# Side-chain swaps in a minibinder against a Micromonospora secreted protein

The binder covers a mostly helical surface of its target, a secreted protein/lipoprotein from Micromonospora. Nonpolar side chains alternate there with arginine, threonine and glutamine, and a neighbouring loop adds a tyrosine and an asparagine. All structures and effects are computed, and none has been checked by experiment.

Target sequence: MNGEGAEAGADALAAYRNYVRTYVAASNKGDYNAKLDKFVADPALLTVRQDLLIKFQQGLVTKGQPASTPVVSKVDTTQRPFTAEVEDCFDTGKWDVVSKKTGKSVRTTGQATRYVVIAKAELFDDGQWRVREVSAQRERPC

Starting binder, 84 residues: MTKKQQRIVVAISLEIVDYIIKHIKEDPEKSKQYITALASFADDKDLEDAFKDFKDLAINFSTDQTEALKDVQKKLLKKYFELL

Predicted starting complex, target first:
Amino acid sequence: MNGEGAEAGADALAAYRNYVRTYVAASNKGDYNAKLDKFVADPALLTVRQDLLIKFQQGLVTKGQPASTPVVSKVDTTQRPFTAEVEDCFDTGKWDVVSKKTGKSVRTTGQATRYVVIAKAELFDDGQWRVREVSAQRERPC
Amino acid sequence: MTKKQQRIVVAISLEIVDYIIKHIKEDPEKSKQYITALASFADDKDLEDAFKDFKDLAINFSTDQTEALKDVQKKLLKKYFELL
């Protein structure tokens, strides 16, 4: 990977880490109208906003912090817009969905708490990398 | 749910419906997931009228639903203006 590809990869990774940080913070606070558009773009942004609204409607928040170990799996700087793919072993073992009313977990039993996430990021015209797609592959434990 | 909260839910839902209309044939699985999630807002008494038709759209899902989606989009838009 040349210098331009290495820089793109690093910037895409930073965008993904910032996406995780801001989404987790919003979800922990129950912030249904969180401003996420700096690091996330549609369609992923629509999905995250819908998720936060549904949690708000259902009286749910999250508690704790996930463990995120992302790596860059692909970078394409051969045409514009530049794109990159990030693969993350996303561990939710210490990040739980709880009822605001009772404080008790509502997590579905039997689902893996540690799974592969594939994210696709893109360089936008303003010079900002944003995550555009996030796929939680819950059948792929890690 | 306050009027401001309802307005935000409806505004975001309008963006999602517009996306579904544009992409339902290209990505029917994602479109069905969005419709199913939108139907859940019908469980809130303040939002029931505006969102209830999504339940039938999810159950009877078809990529030929564009006109039905546009009809529901009009109902959401009406709800949005009622909340201003």
């Amino acid at each position: 990977m040349n210098g331009e590809g290495a820089e793109a990869g690093a910037d895409a990774l930073a965008a993904y880490r910032n996406y995780v940080r801001t989404y987790v913070a919003a979800s922990n606070k129950g912030d249904y109208n969180a401003k996420l558009d700096k690091f996330v773009a549609d369609p992923a942004l629509l999905t995250v906003r819908q998720d936060l609204l549904i949690k708000f409607q259902q009286g749910l928040v999250t508690k704790g912090q996930p463990a995120s170990t992302p790596v860059v799996s692909k970078v394409d700087t051969t045409q514009r817009p530049f794109t990159a793919e990030v693969e993350d072993c996303f561990d939710t073992g210490k990040w739980d969905v709880v009822s605001k009313k009772t404080g008790k977990s509502v997590r579905t039993t039997g689902q893996a708490t540690r799974y592969v996430v594939i994210a696709k990021a893109e360089l936008f015209d303003d010079g900002q990398w944003r995550v555009r797609e996030v796929s939680a592959q819950r059948e792929r434990p890690c | 749910m306050t009027k401001k909260q309802q307005r935000i839910v409806v505004a975001i839902s309008l963006e999602i419906v517009d996306y579904i209309i544009k992409h339902i044939k290209e990505d029917p699985e994602k479109s069905k997931q969005y419709i199913t999630a939108l139907a859940s807002f019908a469980d809130d008494k303040d939002l029931e009228d505006a969102f209830k038709d999504f339940k039938d759209l999810a159950i009877n899902f078809s990529t030929d639903q564009t006109e039905a989606l546009k009809d529901v989009q009009k109902k959401l838009l009406k709800k949005y203006f009622e909340l201003l």

The binder's first helix runs from the target's Tyr32, Asn33 and Phe56 to its Pro43 and Leu46, with binder Glu15 forming a salt bridge to target Arg49. The second helix lies along the target from Thr47 to Gln57. Each variant is made from, and compared with, the best design so far, called the parent sequence.

1. The Y19D variant's predicted affinity for the target decreases. Binder Tyr19, in the first helix, rests against the target's Pro43 and Leu46, whereas the variant cannot be placed reliably. A short, charged aspartate is probably a poor cover for this nonpolar patch.

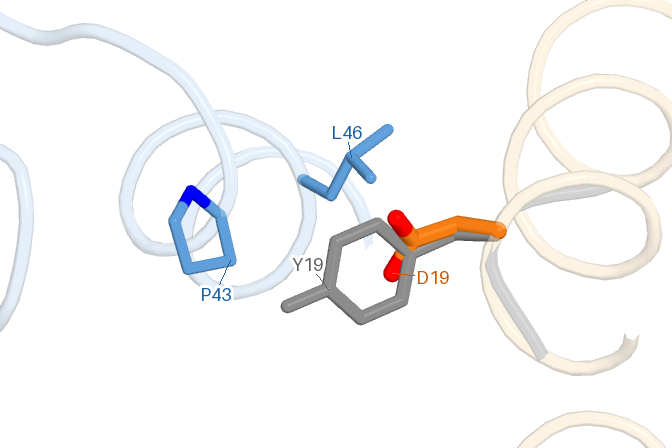
Y19D laid onto the parent's pose, with the old side chain gray, the new one orange and target Pro43 and Leu46 blue. Only one of the repeated predictions is pictured each time, with dashes for its possible hydrogen bonds; the text goes by what most predictions agree on, which may be fewer bonds.

2. I8H with Y34I is likely a setback. In the parent sequence, binder Ile8 meets target Tyr32 and Asn33, and binder Tyr34 hydrogen-bonds to target Thr47. The variant's binding mode is uncertain, and either the more polar histidine or the loss of the tyrosine ring could be responsible.

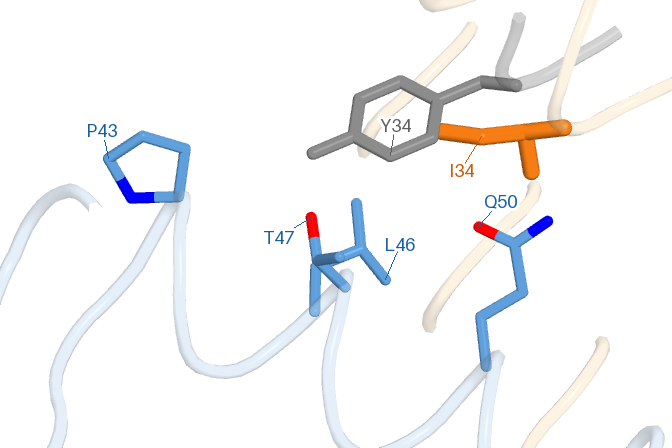
Y34I beside target Pro43, Leu46, Thr47 and Gln50.

3. In this model, Y34F appears to leave the binder far better at binding the target. Without its hydroxyl, the ring gives up the hydrogen bond to target Thr47 but lies against Pro43 and Leu46 as well as Thr47, and the residue gains a backbone hydrogen bond to Gln50. Better nonpolar burial plausibly outweighs the losses, which include the backbone bond from binder Ser40 to target Gln57. Y34F is carried forward.

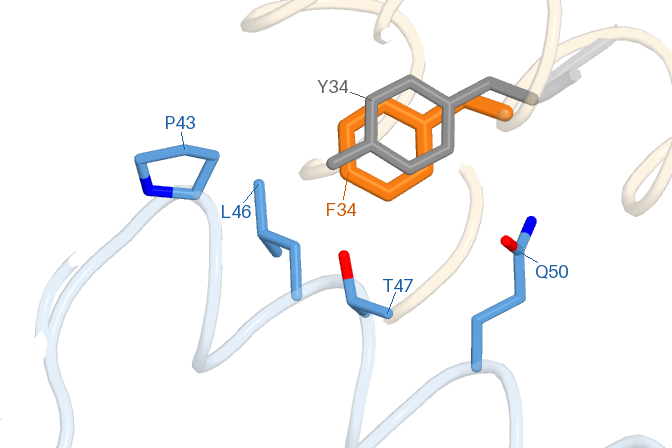
Y34F beside target Pro43, Leu46, Thr47 and Gln50.

4. The S40T variant's computed affinity falls sharply. Binder Ser40, in the second helix, only grazes target Ile54 and Gln57, and the variant yields no dependable complex. Such light contacts do not explain so large a loss.

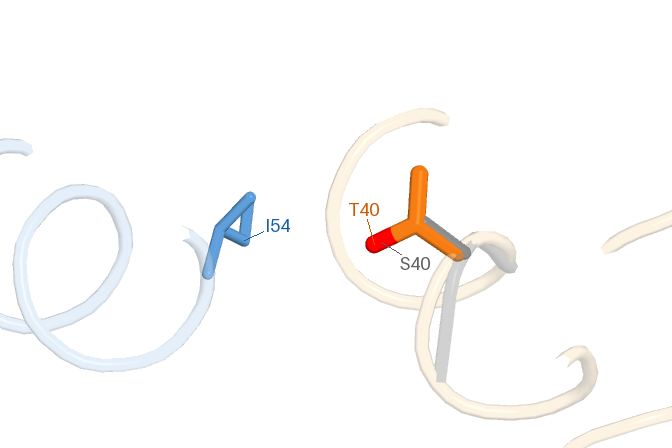
S40T laid onto the parent's pose, near target Ile54.

5. Q5L with Y19F is likely a major setback. Binder Gln5 normally lies against target Tyr32 and Phe56, and Tyr19 against target Pro43 and Leu46, but the variant has no well-defined position. Both swaps remove polar groups from the first helix, and their effects cannot be separated.

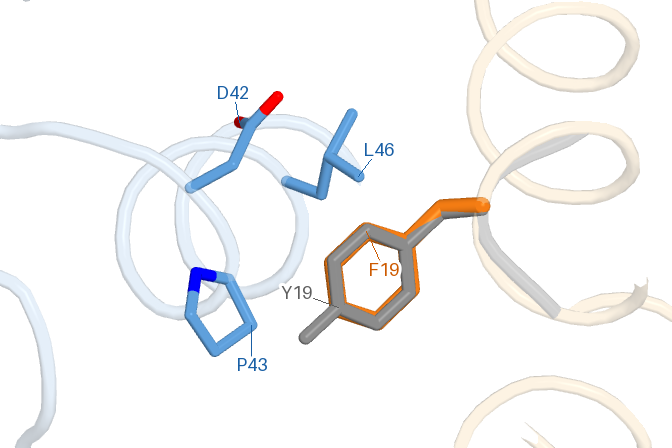
Y19F laid onto the parent's pose, near target Asp42, Pro43 and Leu46.

6. Y19M appears to leave the modelled binder far worse at binding the target. Methionine is nonpolar, like the target's Pro43 and Leu46, yet no convincing complex forms. Together with Y19D, this suggests that the site depends on tyrosine's flat ring, its hydroxyl or both.

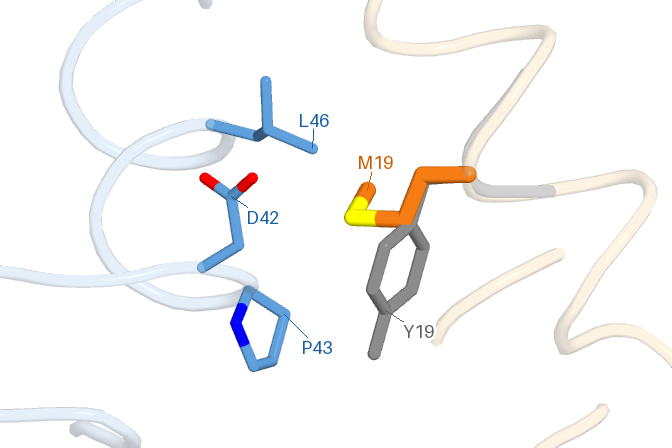
Y19M laid onto the parent's pose, near target Asp42, Pro43 and Leu46.

7. The I12S variant's predicted affinity drops steeply. Binder Ile12 sits in the middle of the first helix's contact face, against target Arg49 and Leu53, and with serine the placement becomes unreliable. A small polar side chain presumably leaves that surface uncovered.

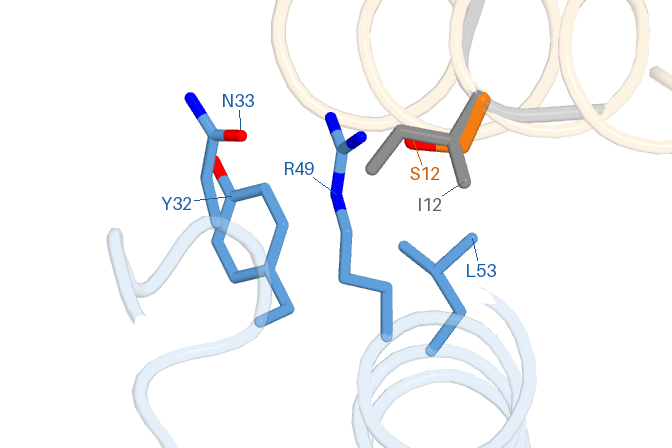
I12S laid onto the parent's pose, near target Tyr32, Asn33, Arg49 and Leu53.

8. V9I with A37G is likely an improvement. Binder Val9 hardly reaches target Leu53, while the longer isoleucine settles against both Leu53 and Phe56. In the second helix, Ala37 presses on target Gln50, whereas glycine only skims Gln50 and Ile54. The added nonpolar contact is a plausible cause, although neither swap is tested alone. Both join Y34F in the parent sequence.

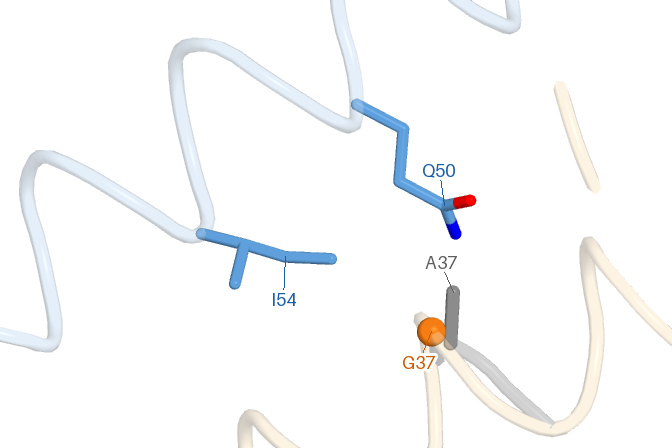
A37G beside target Gln50 and Ile54.

9. In this model, F41K appears to weaken binding. Binder Phe41, in the second helix, spans target Leu53, Ile54 and Gln57. Lysine hydrogen-bonds to Gln57 but leaves the nonpolar pair, probably a poor exchange. Elsewhere, binder Ile9 gains contact with Gln57, while Met1 and Asp44 lose theirs with target Phe56 and Gln57, respectively.

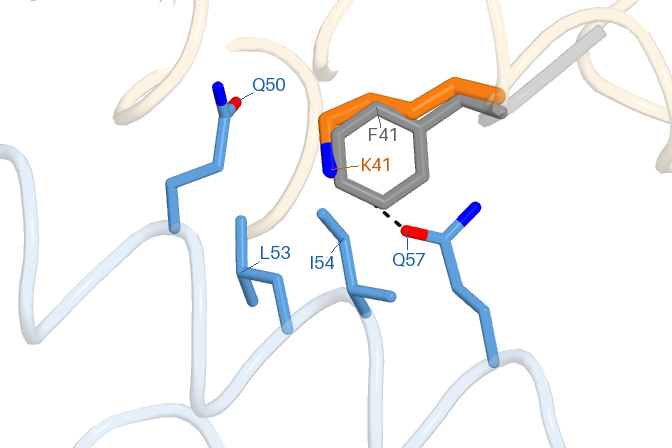
F41K beside target Gln50, Leu53, Ile54 and Gln57.

10. The I9L variant's predicted affinity is maintained. Leucine keeps the contact with target Leu53 and loses the one with Phe56, which suggests that reaching Phe56 from here is dispensable. The parent sequence retains Ile9.

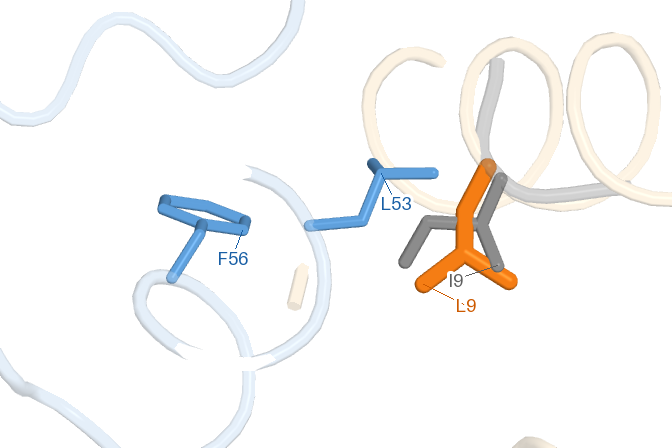
I9L beside target Leu53 and Phe56.

11. F34Y with F41I is likely a large setback. The restored Tyr34 hydrogen-bonds to target Thr47 and the backbone of Pro43, but no longer rests against the proline. Binder Ile41 keeps target Leu53 and loses Ile54 and Gln57. Variant 3 implies that the tyrosine is costly despite its hydrogen bonds, and the smaller side chain at 41 may add to the loss.

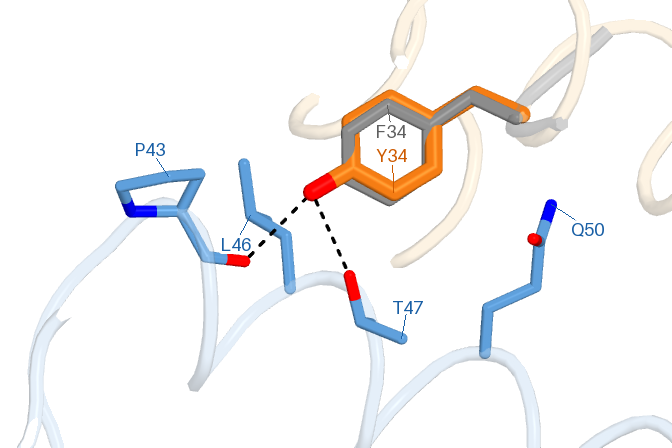
F34Y beside target Pro43, Leu46, Thr47 and Gln50.

12. I12Y with F41Y appears to leave the binder far worse at binding in this model. Both tyrosines keep their predecessors' partners, and binder Asp44 gains a hydrogen bond to target Gln57. However, binder Met1, Gln5 and Ile8 part from target Phe56, Tyr32 and Asn33, respectively. The bulk of Tyr12 may lift the start of the first helix, though F41Y could also contribute.

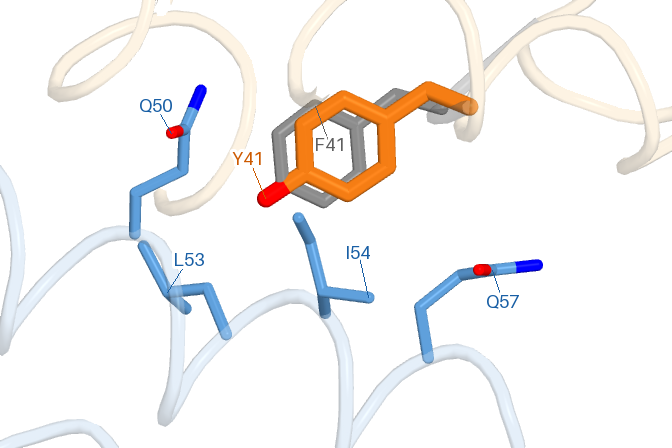
F41Y beside target Gln50, Leu53, Ile54 and Gln57.

13. With G37A and F41D, expected affinity decreases greatly. Binder Ala37 regains its contact with target Gln50, while Asp41 hydrogen-bonds to Gln57 and abandons Leu53 and Ile54. The binder's Met1, Ile9 and Asp44 change contacts as they do with F41K. That resemblance suggests that neither charge suits position 41, but the alanine's share is unknown.

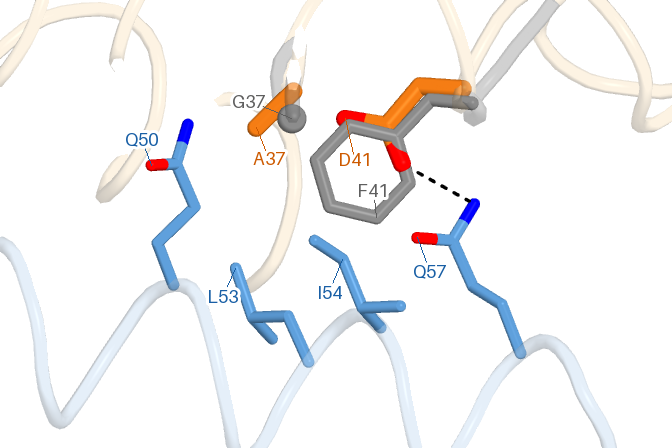
F41D and G37A beside target Gln50, Leu53, Ile54 and Gln57.

14. I12V with L38Y is likely a wash. Binder Val12 still meets target Arg49 and Leu53, and Tyr38 leans on target Gln50, which Leu38 only brushes. New hydrogen bonds link binder Ser40 to target Gln57 and Gln58, and binder Asp44 to Gln57. These may be worth little in competition with water, or may offset a cost of the smaller valine. Neither swap is kept.

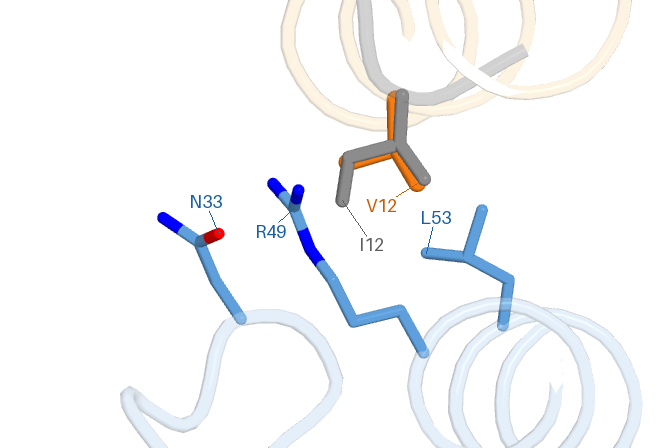
I12V beside target Asn33, Arg49 and Leu53.

15. I9L with I12M appears to make the modelled binder worse at binding the target. Binder Leu9 again loses target Phe56, Met12 keeps Arg49 and Leu53, and binder Phe41 slips off Gln57. Because I9L alone is neutral, methionine is the likelier cause, perhaps because its flexible chain fits less snugly than a compact, branched one.

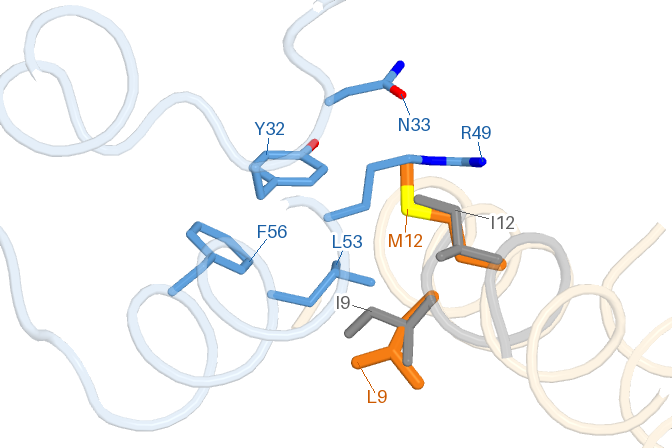
I12M and I9L beside target Tyr32, Asn33, Arg49, Leu53 and Phe56.

16. With K30L and L57I, computed affinity is essentially unchanged. Binder Lys30, in the second helix, makes glancing contact with target Thr47, and leucine instead lies against Pro43. Binder residue 57, in the third helix, has no steady target contact in either form. The new contact brings no evident benefit, and the parent sequence stands.

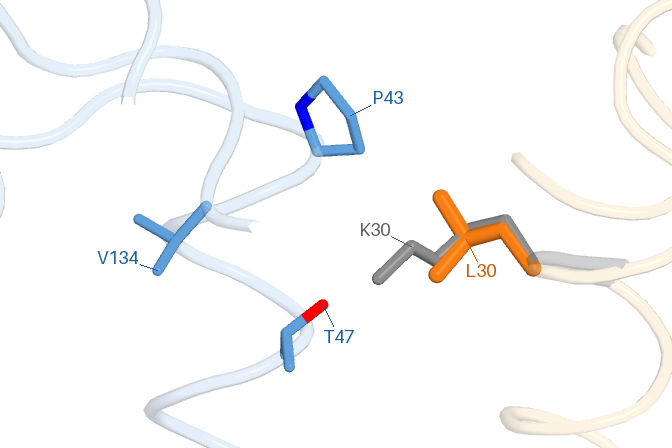
K30L beside target Pro43, Thr47 and Val134.

17. L38F with F41W is likely neither a gain nor a loss. Binder Phe38 makes fuller contact with target Gln50. Trp41 still covers target Leu53, Ile54 and Gln57, and both it and binder Asp44 gain hydrogen bonds to Gln57. A larger ring thus seems tolerated at 41, at least in this pairing, but neither swap is adopted.

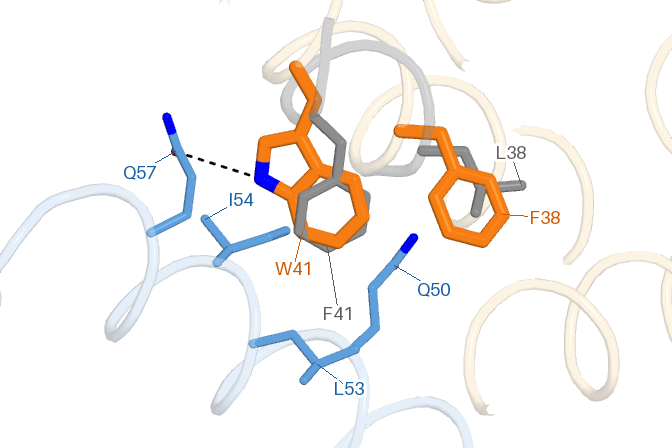
F41W and L38F beside target Gln50, Leu53, Ile54 and Gln57.

The best design overall is variant 8, which carries V9I, Y34F and A37G. It is predicted to bind far better than the starting binder, and its interface is modelled with confidence.

Final sequence: MTKKQQRIIVAISLEIVDYIIKHIKEDPEKSKQFITGLASFADDKDLEDAFKDFKDLAINFSTDQTEALKDVQKKLLKKYFELL

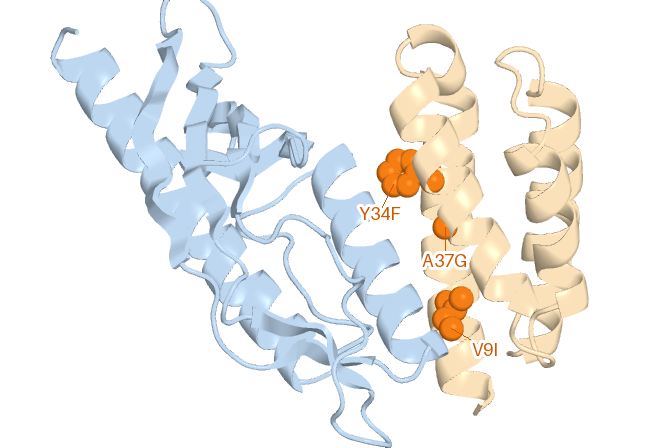
The whole final complex, with the target pale blue, the binder pale orange and the changed residues Ile9, Phe34 and Gly37 as orange spheres.

Against this target, the predictions favor nonpolar cover along the helical patch. On the binder's second helix, they favor phenylalanine at 34 over target Pro43, Leu46 and Thr47, and phenylalanine or perhaps tryptophan at 41 over Leu53, Ile54 and Gln57. Glycine at 37 is supported only alongside a swap at 9. On the first helix, they favor tyrosine at 19, isoleucine or leucine at 9, and a compact, branched side chain at 12, meaning isoleucine or possibly valine. The binder's Gln5, Ile8 and salt-bridging Glu15 remain in the interface, though none is tested alone.

The predictions disfavor aspartate or methionine at 19, serine at 12, tyrosine at 34, threonine at 40 and charge at 41. Long or bulky side chains at 12 are probably best avoided too. Extra hydrogen bonds bring no clear predicted gain, and variants that acquire them at the expense of nonpolar contact at 34 or 41 fare worse.